Sequence variants of a minibinder against a putative pre-16S rRNA nuclease

The target was a putative pre-16S rRNA nuclease from the Patescibacteria group, and the sequence used may represent one domain of the protein. The site comprised one face of its C-terminal helix, a neighbouring strand and the surrounding loops.

Target sequence: MRYLGIDYGTKKVGLALSDENAQMGFPRGILPNDPELLPKIIALIAERSVGGIVMGESLALDGSENPVAHEAKTFATRLTDATGIAVSWEPEVFTTREARRMQEPSERSRKPQSRADVDDSAAALILTSFLSRPKP

The starting binder had 74 residues and three helices: SAEREYIREYALFLLRIYYRRARRSGMSVAEFKREARAFLFRFLKKFARLFRSEADIRGEVDSIIREAIREANQ

In silico complex, binder last:
């Protein structure tokens, strides 16, 4: 069974696909978060015979949801309604401690990170993390 | 073997991304090492046939983590 991994953002969405044996996730691309997003993902699911979907979830320690998490859950509901495939949620690969510490970039003079598709690489990490969990 | 090298390079690719995101969110290097070790051990156990023992897996995990951090500091 092939899995789709999604790193959902308000402006862009990163995608990853697994191998047929669901061992590893690979970056698949970045799509803008616009009205064509859902149709494009549905088409990808059909084209690649995707049978499982994983999305990253930001966990707040106080139990509150940020706006991105709410939007991601709404999108996931629409995707499940359209495809019949339930979304599995993978906690972010960071700790759950508040990433809201609003860290200023501490290395202004460091070279900028490469623009090589960080969001779809993050989707690959999310997907592989999920696929490596012990199954109940 | 060539398969073991491929799996190592893939794990290294993931850890570069993990390290960057973890550091941006304020995770300490020590905390990153603990989380990465757990993640990589689970991942590499899926390919246990490529390793001589569990100790060999743990050694590979530590080697990958050291390399990822070294690259990030260059």
């Amino acid at each position: 069974m092939r899995y789709l991994g999604i790193d959902y953002g308000t402006k862009k969405v990163g995608l990853a696909l697994s191998d047929e044996n669901a061992q590893m996730g690979f970056p698949r691309g970045i799509l803008p978060n616009d009205p064509e997003l859902l149709p494009k993902i549905i088409a990808l699911i059909a084209e690649r015979s995707v049978g499982g979907i994983v999305m990253g979830e930001s966990l707040a320690l106080d139990g509150s949801e940020n706006p991105v998490a709410h939007e991601a859950k709404t999108f996931a509901t629409r995707l499940t309604d359209a495809t019949g495939i339930a979304v599995s949620w993978e906690p972010e690969v960071f700790t759950t401690r508040e990433a809201r510490r609003m860290q200023e970039p501490s290395e202004r003079s460091r070279k900028p990170q490469s623009r090589a598709d960080v969001d779809d690489s993050a989707a690959a990490l999310i997907l592989t993390s999920f696929l490596s969990r012990p199954k109940p | 073997s060539a398969e073991r090298e491929y799996i190592r390079e893939y794990a290294l690719f993931l850890l570069r991304i993990y390290y960057r995101r973890a550091r941006r969110s304020g995770m300490s290097v020590a905390e990153f090492k603990r989380e990465a070790r757990a993640f990589l051990f689970r991942f590499l156990k899926k390919f246990a046939r490529l390793f001589r023992s569990e100790a060999d897996i743990r050694g590979e995990v530590d080697s990958i983590i050291r390399e990822a951090i070294r690259e990030a500091n260059q």

Nothing was measured in the laboratory; all structures and outcomes came from computational prediction. In each round, a variant was compared with the best design up to that point, called the reference. Residues belong to the binder unless marked as the target's.

Round 1. A72Q replaced an alanine in helix 3 that had no persistent contact with the target. The variant came out ahead in the prediction and became the reference. The glutamine made no lasting contact either, so the interface did not explain the gain.

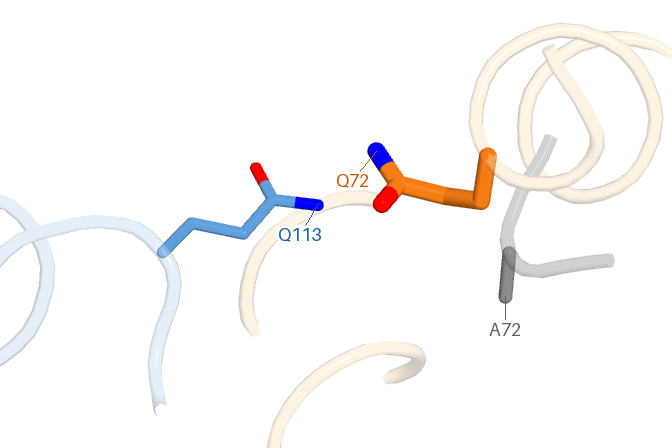
A72Q is shown with target Q113, with the old side chain in gray, the new one in orange and target residues in blue. In every panel, a dashed line is a polar contact in that particular model; a bond that most other predictions lack is treated as absent in the text.

Round 2. F47L altered a helix 2 phenylalanine that rested against target M24. The prediction put this variant far behind, and the reference was unchanged. The binder could no longer be placed reliably on the target. Leucine is also hydrophobic, so the size or flat face of the ring probably mattered next to the methionine.

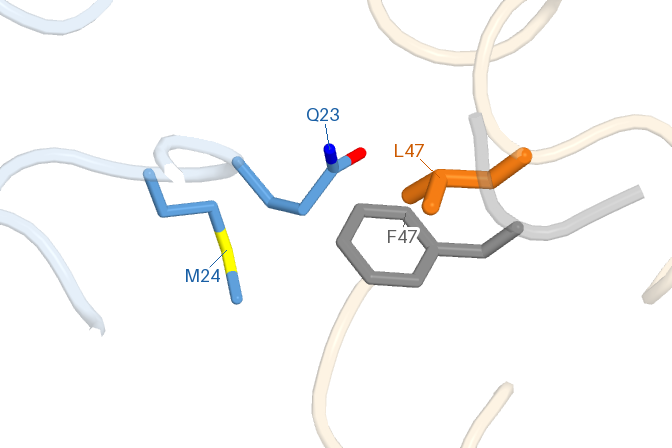
F47L is shown with target Q23 and M24.

Round 3. I17V shortened a helix 1 side chain that lay against target S121 and L125. It came out ahead in the prediction and was carried forward. Valine touched the same two residues. It may have fitted more comfortably against the target helix, although the contacts showed no clear cause.

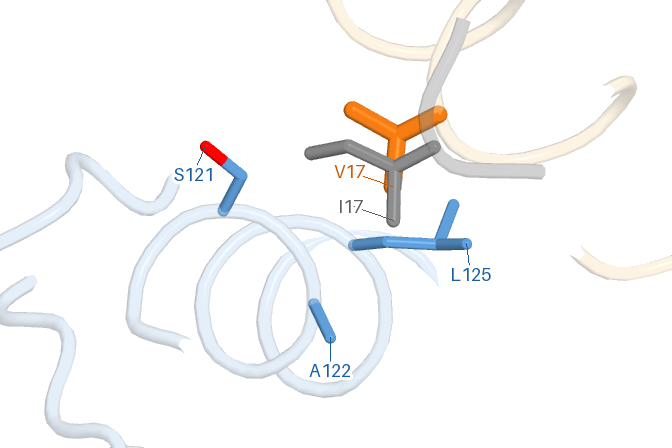
I17V appears beside target S121, A122 and L125.

Round 4. K46A truncated a helix 2 lysine that hydrogen-bonded to target S132 and to the backbone of target Q23 and L131, while also leaning on target Q23 and S132. The variant fell behind in the prediction and was set aside. Alanine kept none of these contacts. Elsewhere, M27 parted from target F94 and F47 from target M24, while R42 gained a hydrogen bond to target S132. A methyl group was probably too short to support this edge of the interface.

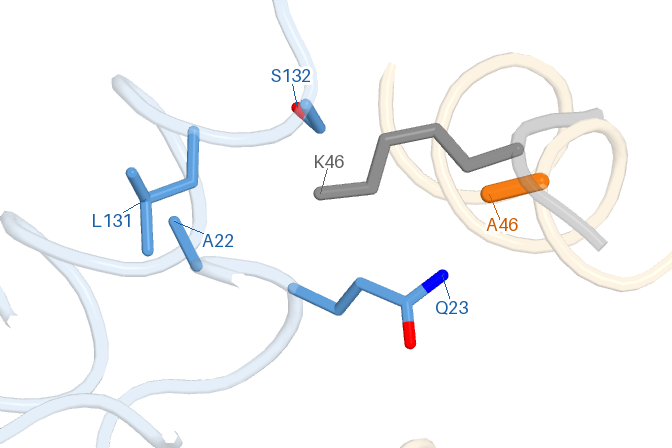
K46A is drawn with target A22, Q23, L131 and S132.

Round 5. F39H changed a helix 2 phenylalanine seated against target L125 and S129. This variant finished far behind the reference and was dropped. The prediction gave no dependable arrangement of the complex. Histidine retains a ring, but a smaller and more polar one, which probably suited the surface around the target leucine poorly.

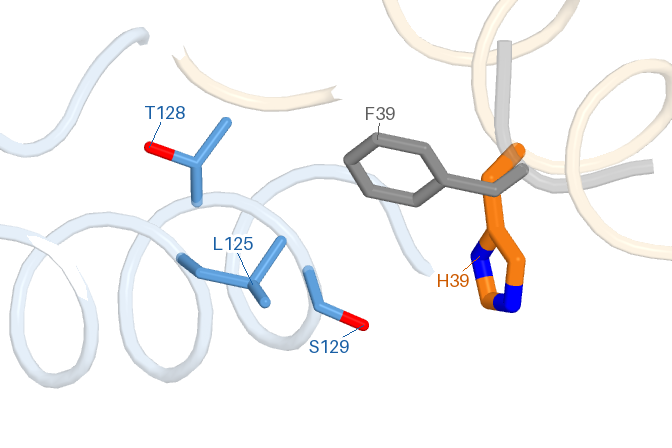
F39H is shown with target L125, T128 and S129.

Round 6. S25F enlarged a helix 1 serine that only grazed target F94 and M102. The mutation came out far behind in the prediction and was not kept. Phenylalanine made only glancing contact with target M102 and D117, and the binder shifted on the target. The ring may have been too bulky to fit without displacing the helix.

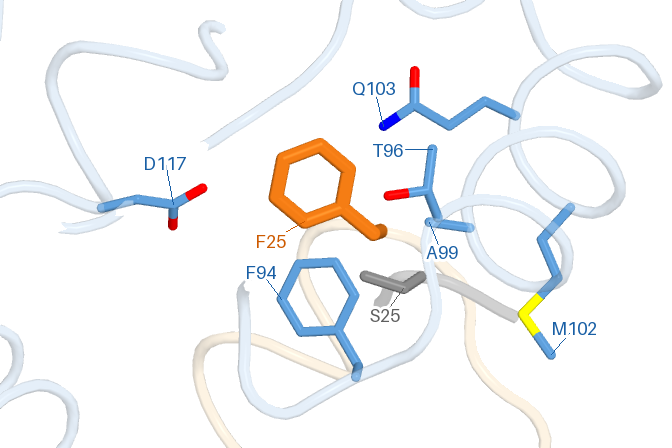
S25F appears with target F94, T96, A99, M102, Q103 and D117.

Round 7. F39L put an aliphatic side chain in place of the ring that contacted target L125 and S129. The prediction placed it about level with the reference, which retained F39. Leucine still touched target S129 but not target L125, and R42 came to rest against target S132. Compared with histidine, this suggested that nonpolar bulk mattered more here than aromaticity.

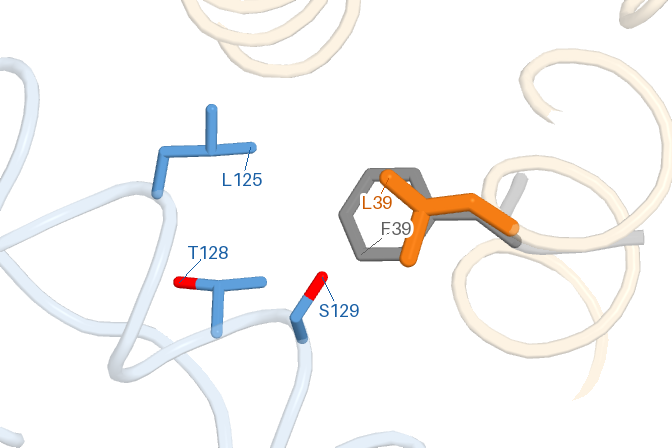
F39L is drawn beside target L125, T128 and S129.

Round 8. F39V substituted valine for the same phenylalanine, next to target L125 and S129. It came out far behind, and the reference stood. No reliable placement of the binder was obtained. Valine is shorter than leucine and branches close to the backbone, so it may have lacked reach or strained the helix. Together, the three substitutions pointed to a need for both length and hydrophobicity.

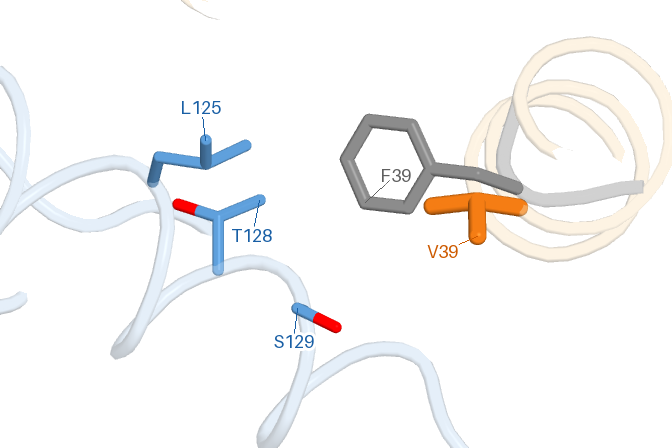
F39V is laid onto the earlier design's pose, with target L125, T128 and S129.

Round 9. Y10N replaced a helix 1 tyrosine that lay across target M24, G25 and F26 and hydrogen-bonded to the target's G25 backbone and T128. In the prediction the variant fell far behind, so Y10 stayed. Asparagine touched only target M24, which lost its contacts with I7 and F47. L14 met target A124, R42 met target S132, and K46 hydrogen-bonded to the backbone of target A22, but these did not compensate. Although polar, asparagine was probably too short to bridge the target's strand and helix.

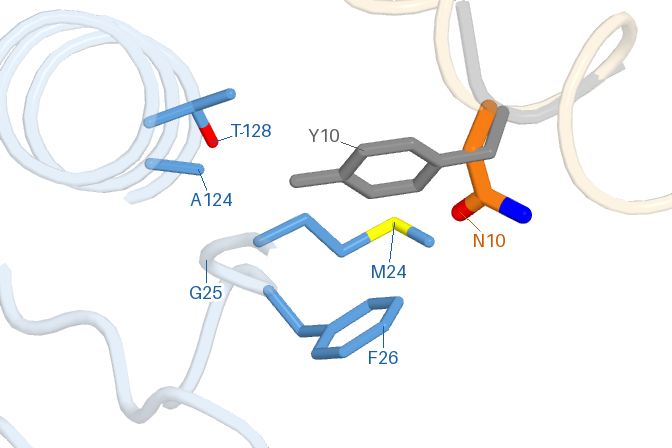
Y10N is shown with target M24, G25, F26, A124 and T128.

Round 10. Y10F removed only the hydroxyl of the tyrosine that hydrogen-bonded to target G25 and T128. The variant came out far behind in the prediction and was discarded. The ring remained against target M24 and F26, but both hydrogen bonds were gone. Elsewhere, L14 gained contact with target A124 and R21 with target F94. So large an effect from so small a change implicated the hydroxyl, whose loss may have left polar target groups buried without a partner.

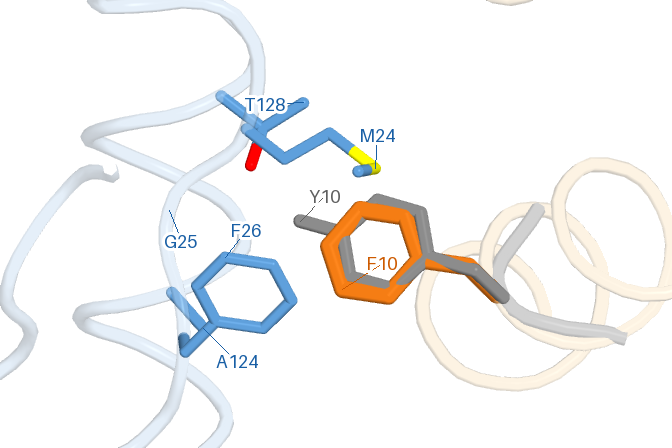
Y10F appears among target M24, G25, F26, A124 and T128.

Round 11. F13I exchanged a helix 1 ring that sat against target P27 and S121. The prediction left it far behind the reference, and F13 was retained. Isoleucine made no sustained contact with the target. The additional contacts of L14, R42 and K46 from round 9 reappeared, again without rescuing the design. Aromatic faces pair well with proline rings, and the shorter, branched isoleucine probably could not reproduce that fit.

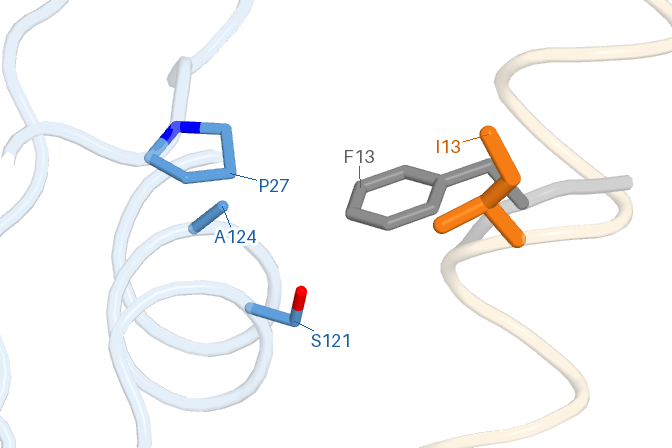
F13I is drawn with target P27, S121 and A124.

Round 12. E35K reversed the charge of a helix 2 residue that had no regular partner on the target. This variant came out ahead in the prediction and took over as the reference. The lysine had no regular partner at this stage either. R42 gained contact with target S132, whereas R21 lost its salt bridge to target E92 and M27 lost contact with target F94. These changes did not explain the gain, though a longer-range electrostatic effect was possible.

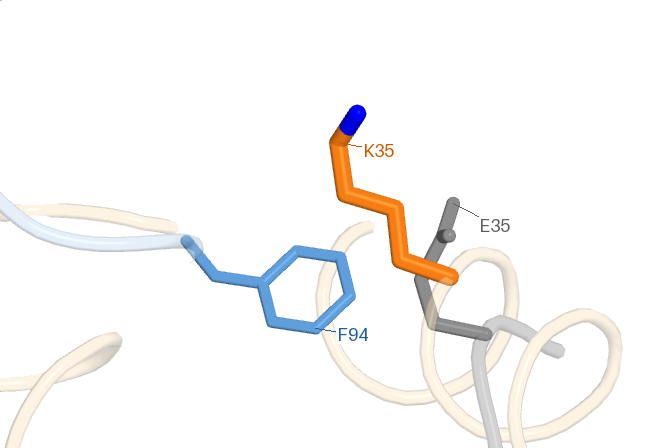
E35K is shown with target F94.

Round 13. A30S added a hydroxyl to a helix 2 alanine lying away from the target. The predicted result was essentially a tie, and the mutation was not adopted. Serine also stayed clear of the target, consistent with a small change outside the interface.

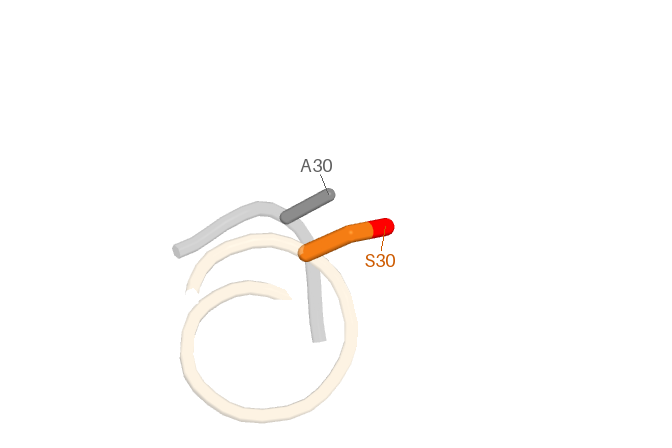
A30S is shown with no target residue near enough to draw.

Round 14. Y10L replaced the tyrosine, which in this reference touched target M24, F26 and T128 and still hydrogen-bonded to the target's G25 backbone and T128. The variant ended far behind in the prediction and was not kept. Its position on the target could not be modelled with confidence. With the asparagine and phenylalanine results, this suggested that neither polarity nor hydrophobicity alone sufficed, and that the site favored a hydroxyl held at the far end of a ring.

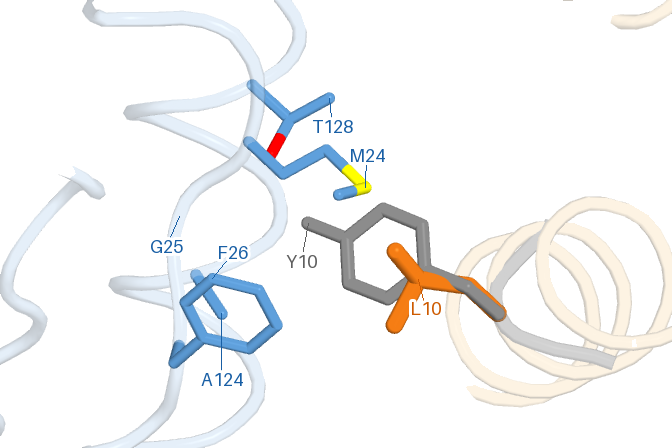
Y10L is superimposed on the earlier design's pose, with target M24, G25, F26, A124 and T128.

Round 15. K46I introduced a nonpolar side chain where lysine hydrogen-bonded to target Q23, L131 and S132. It came out roughly even in the prediction, so the reference kept K46. Isoleucine lost those bonds but still rested against target Q23 and S132. In addition, R21 hydrogen-bonded to the backbone of target D117, R42 hydrogen-bonded to target S132, and F47 touched target Q23. Since alanine had fallen behind, side-chain bulk seemed more important here than charge, although the new contacts may also have compensated.

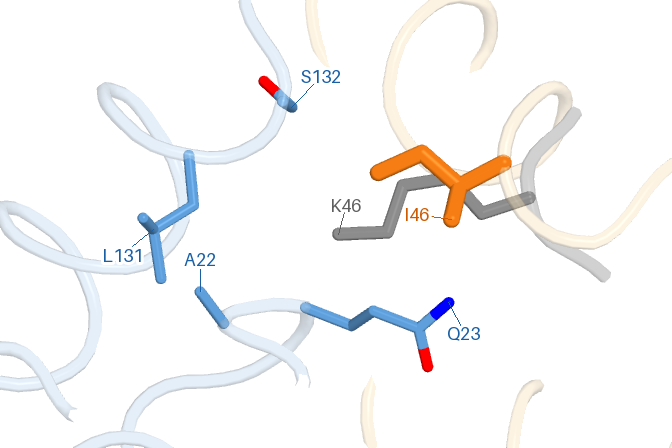
K46I appears with target A22, Q23, L131 and S132.

Round 16. Y18A cut back a helix 1 tyrosine that leaned on target L125. The prediction put the variant ahead, and it became the reference. Alanine touched both target F94 and L125. A22 formed a backbone-to-backbone hydrogen bond with target F94, the backbone of S25 bonded to target T96, and R21 regained its salt bridge to target E92, while K46 lost its packing against target Q23. Removing the ring probably let this end of helix 1 settle closer to the target loop.

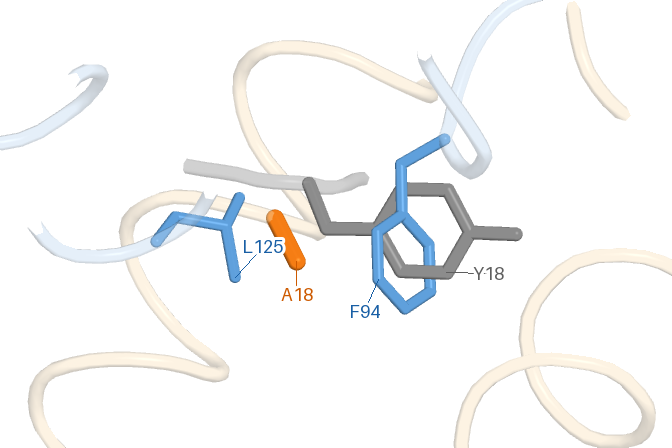
Y18A is drawn beside target F94 and L125.

Round 17. Q72A restored the starting residue in helix 3, where glutamine had no lasting target contact. The variant came out about level in the prediction, and Q72 remained. Alanine was likewise out of contact, and M27 no longer touched target T96. The advantage of glutamine in round 1 was therefore not evident in this background.

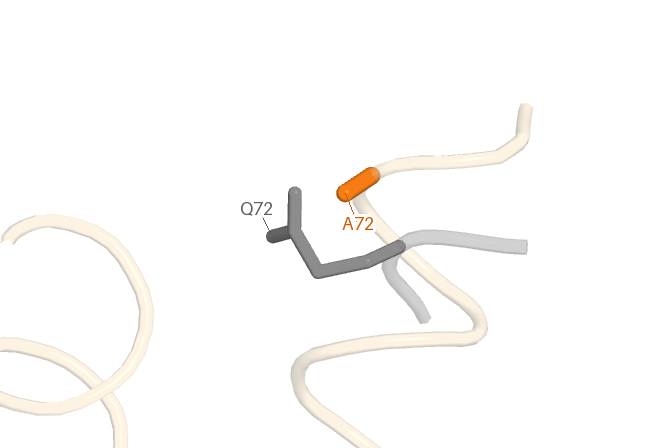
Q72A is shown with no target residue within drawing distance.

Round 18. L15A trimmed a helix 1 leucine that did not consistently touch the target. The prediction scarcely separated it from the reference, which was left unchanged. Alanine made no regular contact, and M27 again lost touch with target T96. Neither the leucine side chain nor that contact appeared essential.

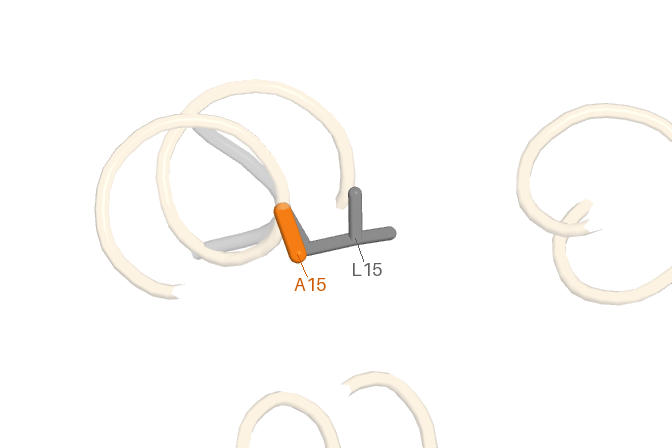
L15A is shown without target residues, as none lay close enough.

The best design overall was the reference established in round 16, carrying I17V/Y18A/E35K/A72Q. It came out far ahead of the starting design in the prediction, and its interface was modelled with confidence.

Final sequence: SAEREYIREYALFLLRVAYRRARRSGMSVAEFKRKARAFLFRFLKKFARLFRSEADIRGEVDSIIREAIREQNQ

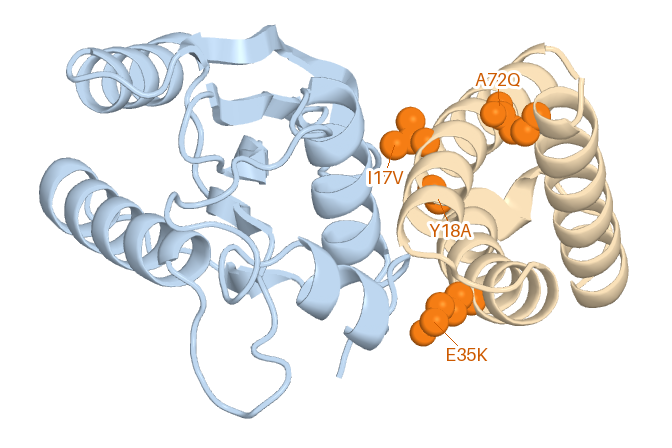
The whole final complex is shown with the target in pale blue, the binder in pale orange and the side chains that differ from the start as orange spheres.

The predictions favored a binder with a group of aromatic side chains set against the target's strand and C-terminal helix. Position 10 called for tyrosine, which covered target M24 and F26 while hydrogen-bonding to the target's G25 backbone and T128. Phenylalanine was strongly preferred to the one aliphatic alternative tried at position 13, against target P27, and at position 47, against target M24. Position 39 needed a large nonpolar residue, with phenylalanine or leucine accepted and histidine or valine disfavored. Position 46 accepted lysine or isoleucine, both long enough to reach target Q23 and S132, but fared worse with alanine. In the final model, Y6, I7, L14 and F43 extended the hydrophobic face, and M27, F32 and K35 lay against target F94. R20 formed a salt bridge with target D119, as did R21 with target E92 and D117, although neither arginine was mutated.

Further along helix 1, facing target L125 and the target loop from F94 to T96, the predictions favored smaller residues: valine at 17, alanine at 18 and serine at 25. Lysine was preferred to glutamate at 35, whereas the changes tried at 15 and 30 made little difference and the benefit of glutamine at 72 depended on the background. The changes to avoid, as far as predicted binding was concerned, were removing the Y10 hydroxyl, giving up the rings at 13 and 47, making position 39 short or polar, truncating position 46, and placing bulky rings at 18 or 25, where the binder's backbone approached the target loop.